A binder at this site had to reconcile two kinds of surface. One was a helix that mixed acidic side chains with an arginine and a tyrosine. The other was a strand that offered backbone hydrogen bonds amid hydrophobic residues and more arginines. The target was a DUF503 domain-containing protein from Candidatus Coatesbacteria, possibly just one domain of it, and the binder was a 116-residue nanobody.

Target sequence: MLYVGVLEAELFIPEARSKKERRRVVNSLKERARSRYKIAAAEVGDADRLQAATLAFATAAGSCTTVEETLDTIERLVYSGEAEVTWIRRAVRSAEELWD

Starting nanobody: EVQLVESGGGLVQAGGSLGLSCSASGLTVSNYAMGWYRQAPGKQREFVARILGLFGIDYADTVKGRFTISRDNAKNTVYLQMNSLKPEDTAVYYCSSKLSPDETYWGQGTLVTVSS

The two are predicted to dock like this:
């Protein structure tokens, strides 16, 4: 059965003094999620804030356990970076919950 | 419907300890940012502690080393263990859940009174 997992994290980036510095931090996290773990990653929300960013991640697998483990890995990745996590949420949904 | 119900408040002498509980329904505590805030009479509600996902735990500077936030996912409950209590810790303590950047749910509050 298809399971989909999502995670959103809001980050505070105290060292970002320019859009270039902010983008480096954000892109580093997105690139690591995509290349190392094959996880969809995107910035969402208002990108004009220099010291804040919201990142979204998504993954899919054939078991709930696999999706949960991938979300755990994403959390470790996000907490390992230069930015401080100020807010986070996650969810796992089955295909039946998605298709009305 | 989300409900957060605090318990464990009461009267305690300075230097003592008290444990608060927040029982949640309508959400899974491990999926959301969960926190404790407090409000003393005539003051603004202030941050005490929060637990963010698997690894994030933050405390206000005024309670670091004395208070511990934790959760029990099987009971869908968040805790605040308060040690070395001071009269300044007297307040109504509220459990919170931040479901989105703009959506925060609050419990009814539980009163903690610390006497000298």
């Amino acid at each position: 059965m298809l399971y989909v997992g999502v995670l959103e994290a809001e980050l505070f980036i105290p060292e970002a003094r320019s859009k270039k510095e902010r983008r480096r931090v954000v892109n580093s996290l997105k690139e690591r999620a995509r290349s190392r773990y094959k996880i969809a990653a995107a910035e969402v929300g208002d990108a004009d804030r220099l010291q804040a960013a919201t990142l979204a991640f998504a993954t899919a697998a054939g078991s709930c356990t696999t999706v949960e483990e991938t979300l755990d890995t994403i959390e470790r990745l996000v907490y390992s970076g230069e930015a401080e996590v100020t807010w986070i949420r996650r969810a796992v949904r089955s295909a039946e919950e998605l298709w009305d | 419907e989300v409900q957060l119900v605090e318990s464990g408040g009461g009267l305690v002498q300075a230097g003592g300890s008290l444990g608060l509980s927040c029982s949640a329904s309508g959400l899974t505590v491990s999926n959301y940012a969960m926190g404790w805030y407090r409000q003393a009479p005539g003051k603004q509600r202030e941050f005490v502690a929060r637990i963010l996902g698997l690894f994030g735990i933050d405390y206000a500077d005024t309670v670091k080393g004395r208070f511990t936030i934790s959760r029990d996912n099987a009971k869908n409950t968040v805790y605040l263990q308060m040690n070395s209590l001071k009269p300044e810790d007297t307040a109504v303590y509220y459990c919170s859940s931040k479901l989105s950047p703009d959506e925060t749910y609050w419990g009814q509050g539980t009163l903690v009174t610390v006497s000298s």

All structures were generated by a model, and all effects on binding were predicted from them, not measured. Numbering runs sequentially along each chain, without an antibody scheme.

At the start, the binder's CDR1 (around residues 31–33) and CDR3 (98–101) lay along the target strand from Trp87 to Arg90. CDR2 (50–58) reached both that strand and the helix bearing Asp72, Glu75, Arg76 and Tyr79. In each round, a script made substitutions in the parent, the best design up to that point.

Round 1 tried Y32N+K98R. In CDR1, Tyr32 had packed on the target's Arg89, while in CDR3, Lys98 had rested against its Trp87 and made a backbone hydrogen bond there. The pair was expected to weaken the complex and was dropped. No reliable pose emerged. Losing an aromatic ring beside arginine may have mattered, but the two effects could not be separated.

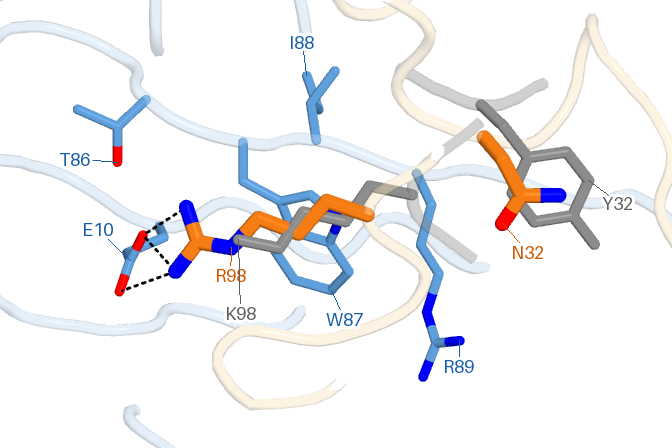
Y32N+K98R near target Trp87, Ile88 and Arg89, with old side chains in gray, new ones in orange and target residues in blue. The close-ups each come from a single predicted structure, whose polar contacts are dashed; the text counts only contacts that most of the models share.

Round 2 tried Y32K+R50S, again replacing the ring against target Arg89, along with a CDR2 arginine that only grazed target Val85 and Thr86. The prediction was a loss of affinity, and the parent stayed. The model could not place this variant with confidence. Lysine might have been repelled by Arg89, although R50S could also have contributed.

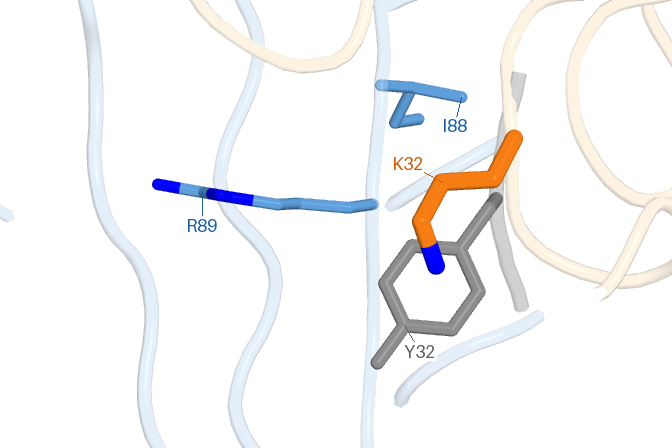
Y32K beside target Ile88 and Arg89.

Round 3 tried N31T+S100T. Asn31 had packed on target Arg90 and shared a backbone-to-backbone hydrogen bond with it, while Ser100 had brushed target Trp87 and Arg89. Predicted binding was on par with the parent's, so neither substitution was kept. Thr31 preserved the hydrogen bond but not the packing, and Thr100 remained peripheral. Elsewhere, the binder's Phe55 and Pro101 gained contacts while its Ala33 and Leu54 lost some, perhaps an even trade.

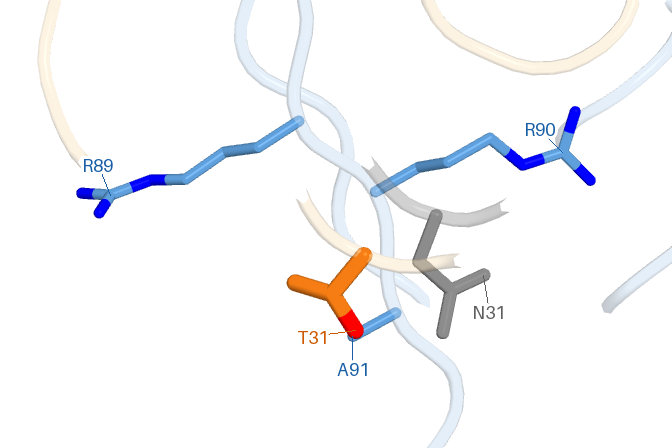
N31T beside target Arg89, Arg90 and Ala91.

Round 4 tried G56Y+D58V in CDR2. Gly56 had made a backbone hydrogen bond to target Tyr79, and Asp58 had sat near the like charge of target Glu84. Predicted binding moved downward, and the pair was discarded. There was no trustworthy pose to inspect. Removing a possible repulsion was evidently not enough, at least alongside a bulky ring in place of glycine.

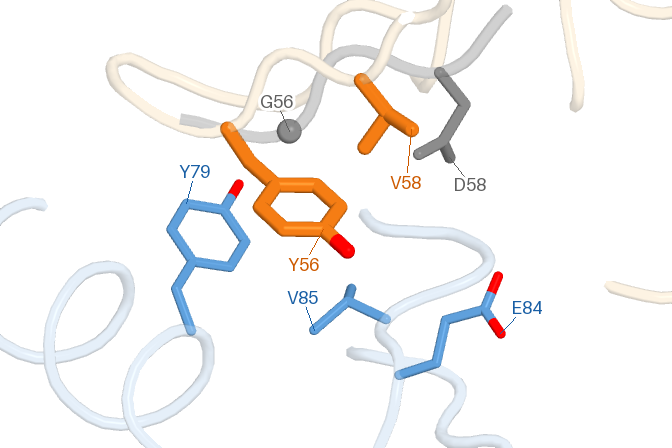
G56Y+D58V near target Tyr79, Glu84 and Val85.

Round 5 tried N31T alone, at the position that packed on and hydrogen-bonded to target Arg90. This was expected to weaken the complex, so Asn31 stayed. The variant had no dependable pose. Branched threonine may have fitted less well than asparagine, but then S100T must have compensated in round 3, which its marginal contacts did not explain. Variability in the predictions was another possibility.

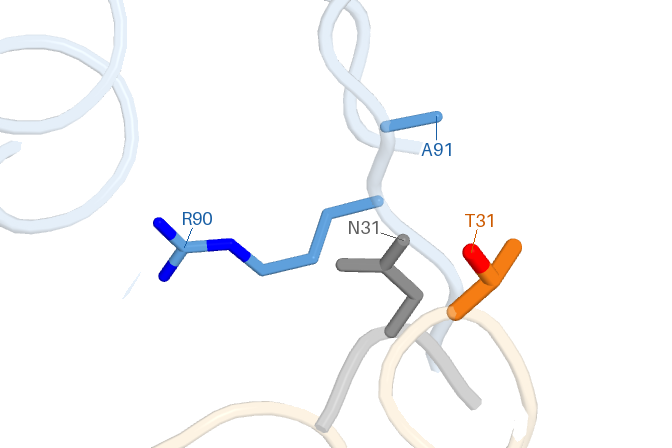
N31T beside target Arg90 and Ala91.

Round 6 tried G53R+L54Y. Gly53 had lightly touched target Glu75 and Ile88, while Leu54 had packed on target Asp72 and Glu75, with a backbone hydrogen bond to the latter. The predicted result was lower affinity, and the parent was retained. No convincing pose was found. Glycine takes little room and allows unusual backbone angles, so arginine may have crowded or distorted the loop, though the tyrosine could equally have been responsible.

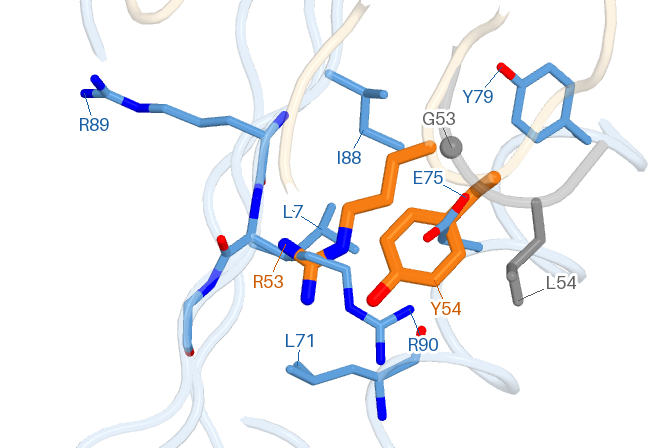
G53R+L54Y laid onto the parent's pose, near target Glu75, Tyr79, Ile88 and Arg90.

Round 7 tried L99Q in CDR3, where Leu99 had made a backbone hydrogen bond to target Arg89. Binding was expected to be weaker than the parent's, and leucine stayed. The variant's placement was uncertain, and the earlier contact did not explain the loss, since glutamine has the same backbone. Leucine may have helped shape the loop.

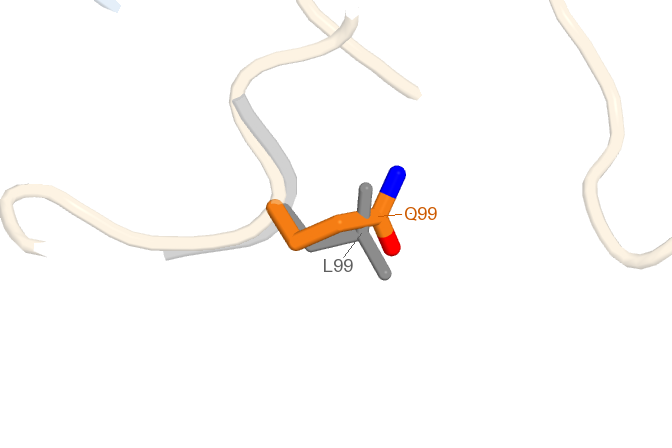
L99Q, with no target residue close enough to be drawn.

Round 8 tried G53N+F55K. Gly53 had made only its light contacts, whereas Phe55 had lain against Glu75, Arg76 and Tyr79 on the target helix. Predicted binding declined, and the pair was set aside. Again the model settled on no clear pose. Lysine would have traded a broad nonpolar face for a positive charge near Arg76, but losing the glycine was also a plausible cause.

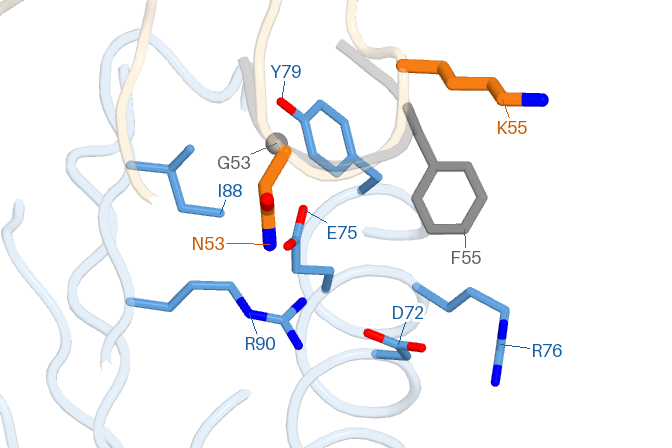
G53N+F55K laid onto the parent's pose, near target Glu75, Arg76, Tyr79 and Ile88.

Round 9 tried L54R, replacing the leucine that lay against the target's acidic Asp72 and Glu75. This was expected to strengthen the complex, and the variant became the parent. Arg54 formed a salt bridge with Asp72, kept the backbone hydrogen bond to Glu75, and packed on Asp72 and target Arg90. Pairing with a carboxylate probably outweighed the like charge of Arg90. The binder's Phe55 gained contacts with Asp72 and Glu75, and its Asn31 reached target Ala91, while Phe55 lost its packing on target Tyr79 and Gly56 its hydrogen bond there.

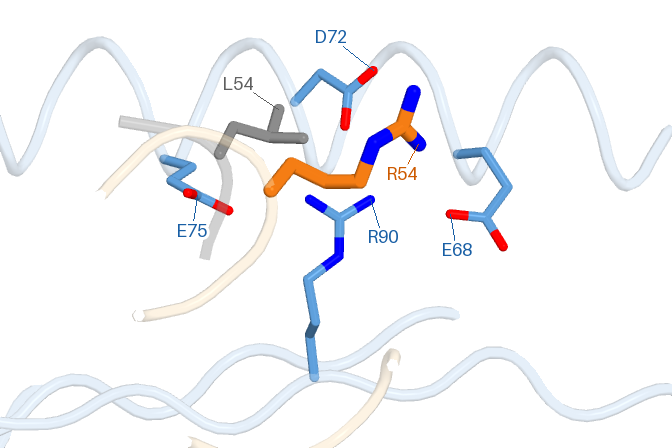
L54R among target Glu68, Asp72, Glu75 and Arg90.

Round 10 tried R50K, at a CDR2 position that skimmed target Glu84, Val85 and Thr86. No real change in affinity was predicted, so Arg50 stayed. Lys50 just reached Thr86, and the binder's Leu52 lost a backbone hydrogen bond to target Tyr79. Either positive side chain seemed adequate at this margin of the interface.

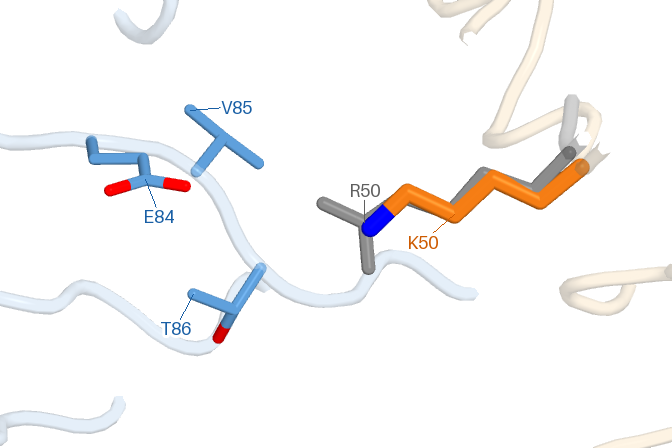
R50K near target Glu84, Val85 and Thr86.

Round 11 tried A33P+G56R. In the parent, Ala33 had only slight contact with target Trp87 and Ile88, as did Gly56 with target Glu75 and Tyr79. Binding was expected to be stronger than the parent's, and both substitutions were carried forward. Pro33 packed on Trp87 and Ile88, and Arg56 on Tyr79, although the binder's Leu99 lost its hydrogen bond to target Arg89. Proline offers a compact nonpolar surface and arginine can lie well against an aromatic ring, so either or both may have helped.

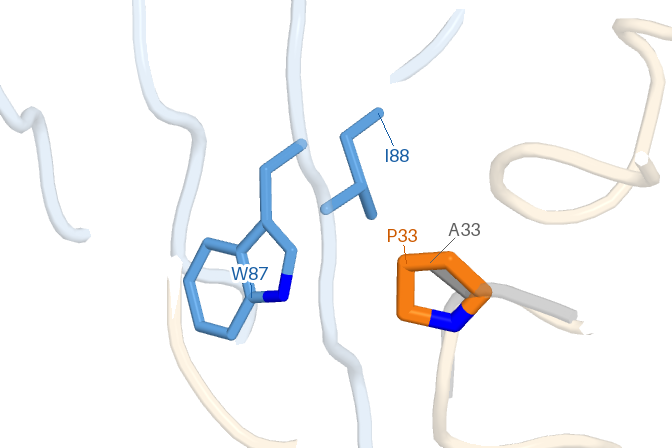
A33P beside target Trp87 and Ile88.

Round 12 tried Y32R, changing only the tyrosine that rested on target Arg89. Predicted binding went down, and Tyr32 was kept. The packing was gone, and Arg32 brought a positive charge close to Arg89. Losing the ring was a likely cost that also fitted the asparagine and lysine variants, with repulsion possibly adding to it for the two basic residues.

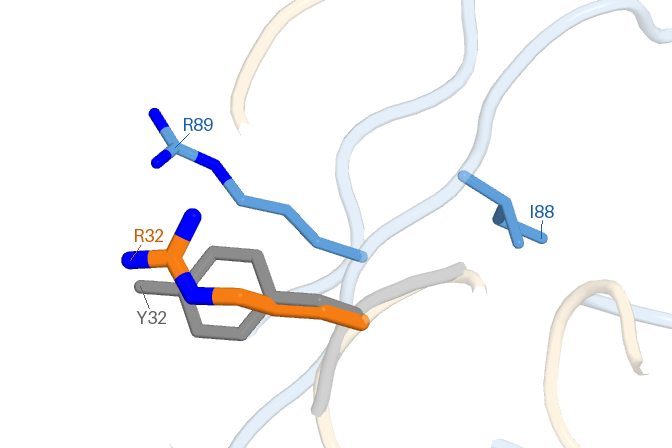
Y32R beside target Ile88 and Arg89.

Round 13 tried G53E+R54S. Gly53 had grazed target Glu75, Tyr79 and Ile88, while Arg54 had supplied the salt bridge to target Asp72 and contacts with Glu75 and Arg90. The pair was expected to weaken the complex greatly and was rejected. No credible pose remained. Serine could not replace the salt bridge, and glutamate would have put a negative charge near Glu75, so the loop had probably become a poor match for the helix.

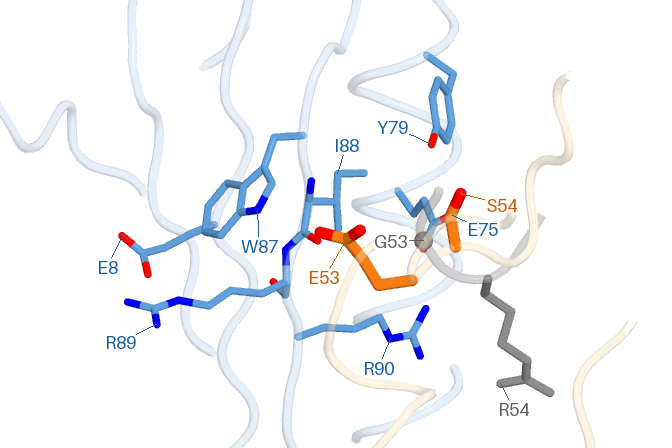
G53E+R54S laid onto the parent's pose, near target Glu75, Tyr79, Ile88 and Arg90.

Round 14 tried R56D+P101K. Arg56 had packed on target Tyr79, and Pro101 of CDR3 on target Glu10 and Trp87. A large loss of affinity was predicted, and the parent stood. The model gave no secure placement. Short, acidic aspartate would have covered Tyr79 poorly, and flexible lysine may have disturbed the fit against Trp87, but their shares of the loss were unknown.

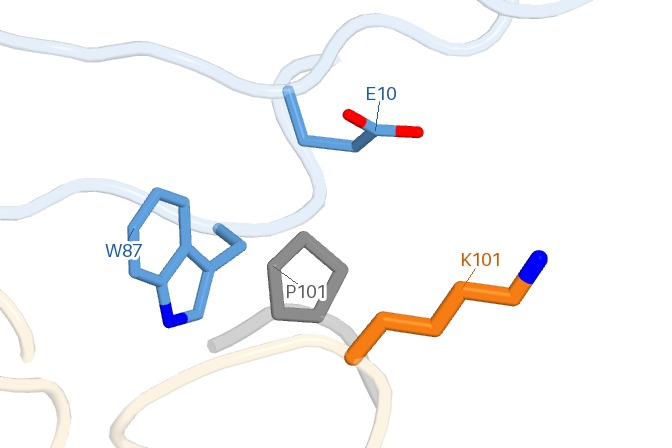
P101K laid onto the parent's pose, beside target Glu10 and Trp87.

Round 15 tried P33V+F55L. Pro33 had packed on target Trp87 and Ile88, and Phe55 on target Asp72, Glu75 and Arg76, with a backbone hydrogen bond to Glu75. Expected binding was about equal to the parent's, and the pair was not adopted. Val33 and Leu55 reproduced all those contacts, though the binder's Leu52 slipped off Trp87. Both positions apparently needed nonpolar bulk more than a particular ring.

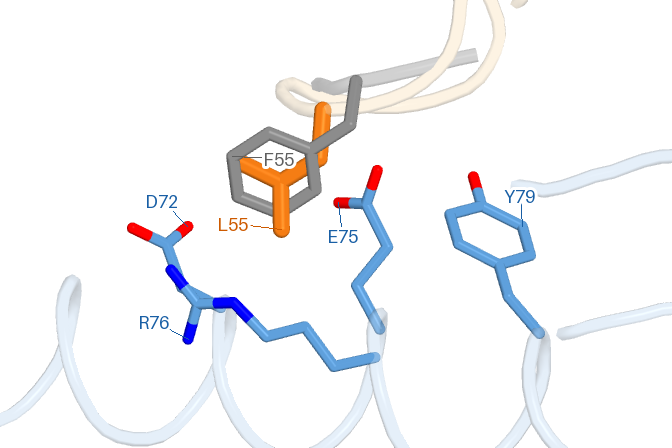
F55L beside target Asp72, Glu75, Arg76 and Tyr79.

Round 16 tried L52M+S100L. Leu52 had packed on target Tyr79, Val85, Thr86 and Trp87, with a backbone hydrogen bond to Tyr79, while Ser100 had scarcely reached Trp87. Predicted binding moved upward, giving a new parent. Met52 lay along Thr86, Trp87 and Ile88, perhaps because its unbranched chain followed the strand more easily, and Leu100 stayed marginal. The binder's Arg54 traded packing on target Arg90 for packing on Asp72 and added a salt bridge to Glu68. Its Leu99 regained the hydrogen bond to target Arg89, while its Lys98 stopped packing on Trp87.

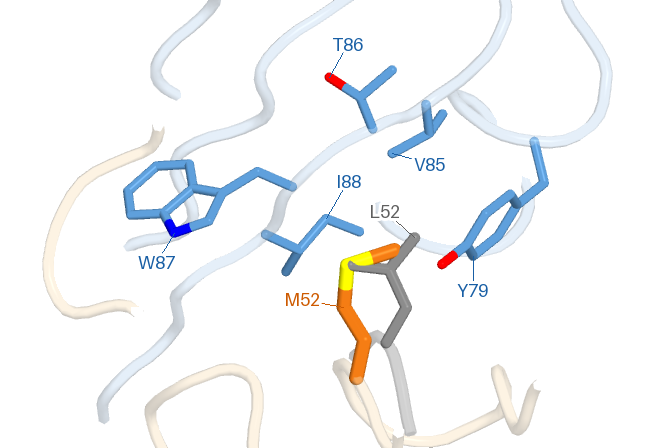
L52M near target Tyr79, Val85, Thr86, Trp87 and Ile88.

Round 17 tried L100S, reverting the leucine that brushed target Trp87 and Arg89. This was expected to leave the complex essentially unchanged, so Leu100 stayed. Ser100 only grazed Trp87, and the binder's Lys98 recovered its packing as Leu99 lost its hydrogen bond. Because this variant retained Met52, the previous gain most likely came from L52M.

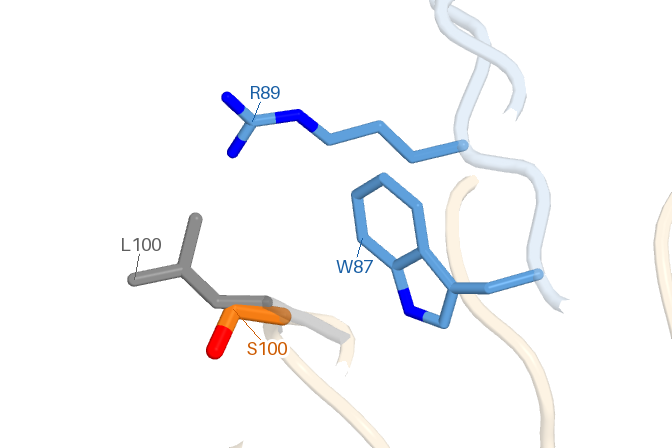
L100S near target Trp87 and Arg89.

The best design was therefore that of round 16, carrying A33P+L52M+L54R+G56R+S100L. It was predicted to bind far better than the starting nanobody, with moderate confidence in the modelled interface.

Final nanobody: EVQLVESGGGLVQAGGSLGLSCSASGLTVSNYPMGWYRQAPGKQREFVARIMGRFRIDYADTVKGRFTISRDNAKNTVYLQMNSLKPEDTAVYYCSSKLLPDETYWGQGTLVTVSS

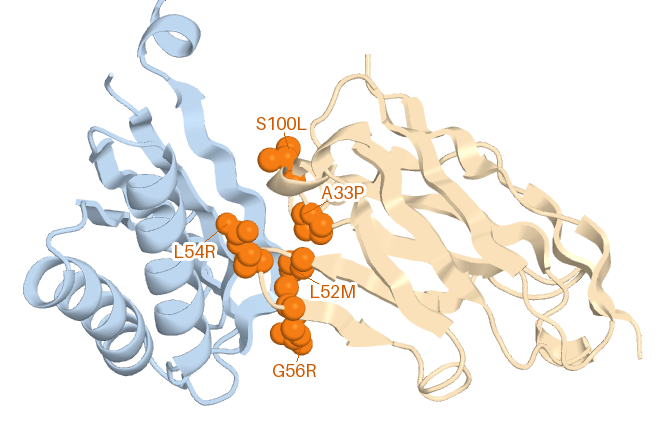
The whole final complex, with the target in pale blue, the binder in pale orange and the side chains that differ from the start as orange spheres.

On the target helix, the predictions favored arginine at binder position 54 to pair with Asp72 and Glu68, and phenylalanine or leucine at 55 to cover Glu75 and Arg76. Arginine at 56 suited Tyr79, although it was never introduced alone. Along the target strand, they favored methionine at 52 and compact proline or valine at 33 against Trp87 and Ile88, with Tyr32 against Arg89. The interface also relied on Asn31 at target Arg90, Lys98 and Leu99 for backbone hydrogen bonds, and Pro101 against Glu10 and Trp87. Position 50 tolerated lysine, and position 100 seemed to matter little.

The predictions argued against a positive charge at binder position 32, glutamine at 99 and, less consistently, threonine at 31. They also disfavored replacing Gly53 or adding acidic residues to the helix-facing part of CDR2, though that evidence came only from paired substitutions. Overall, they favored positive charge directed at the helix's carboxylates and close, largely nonpolar packing along the strand.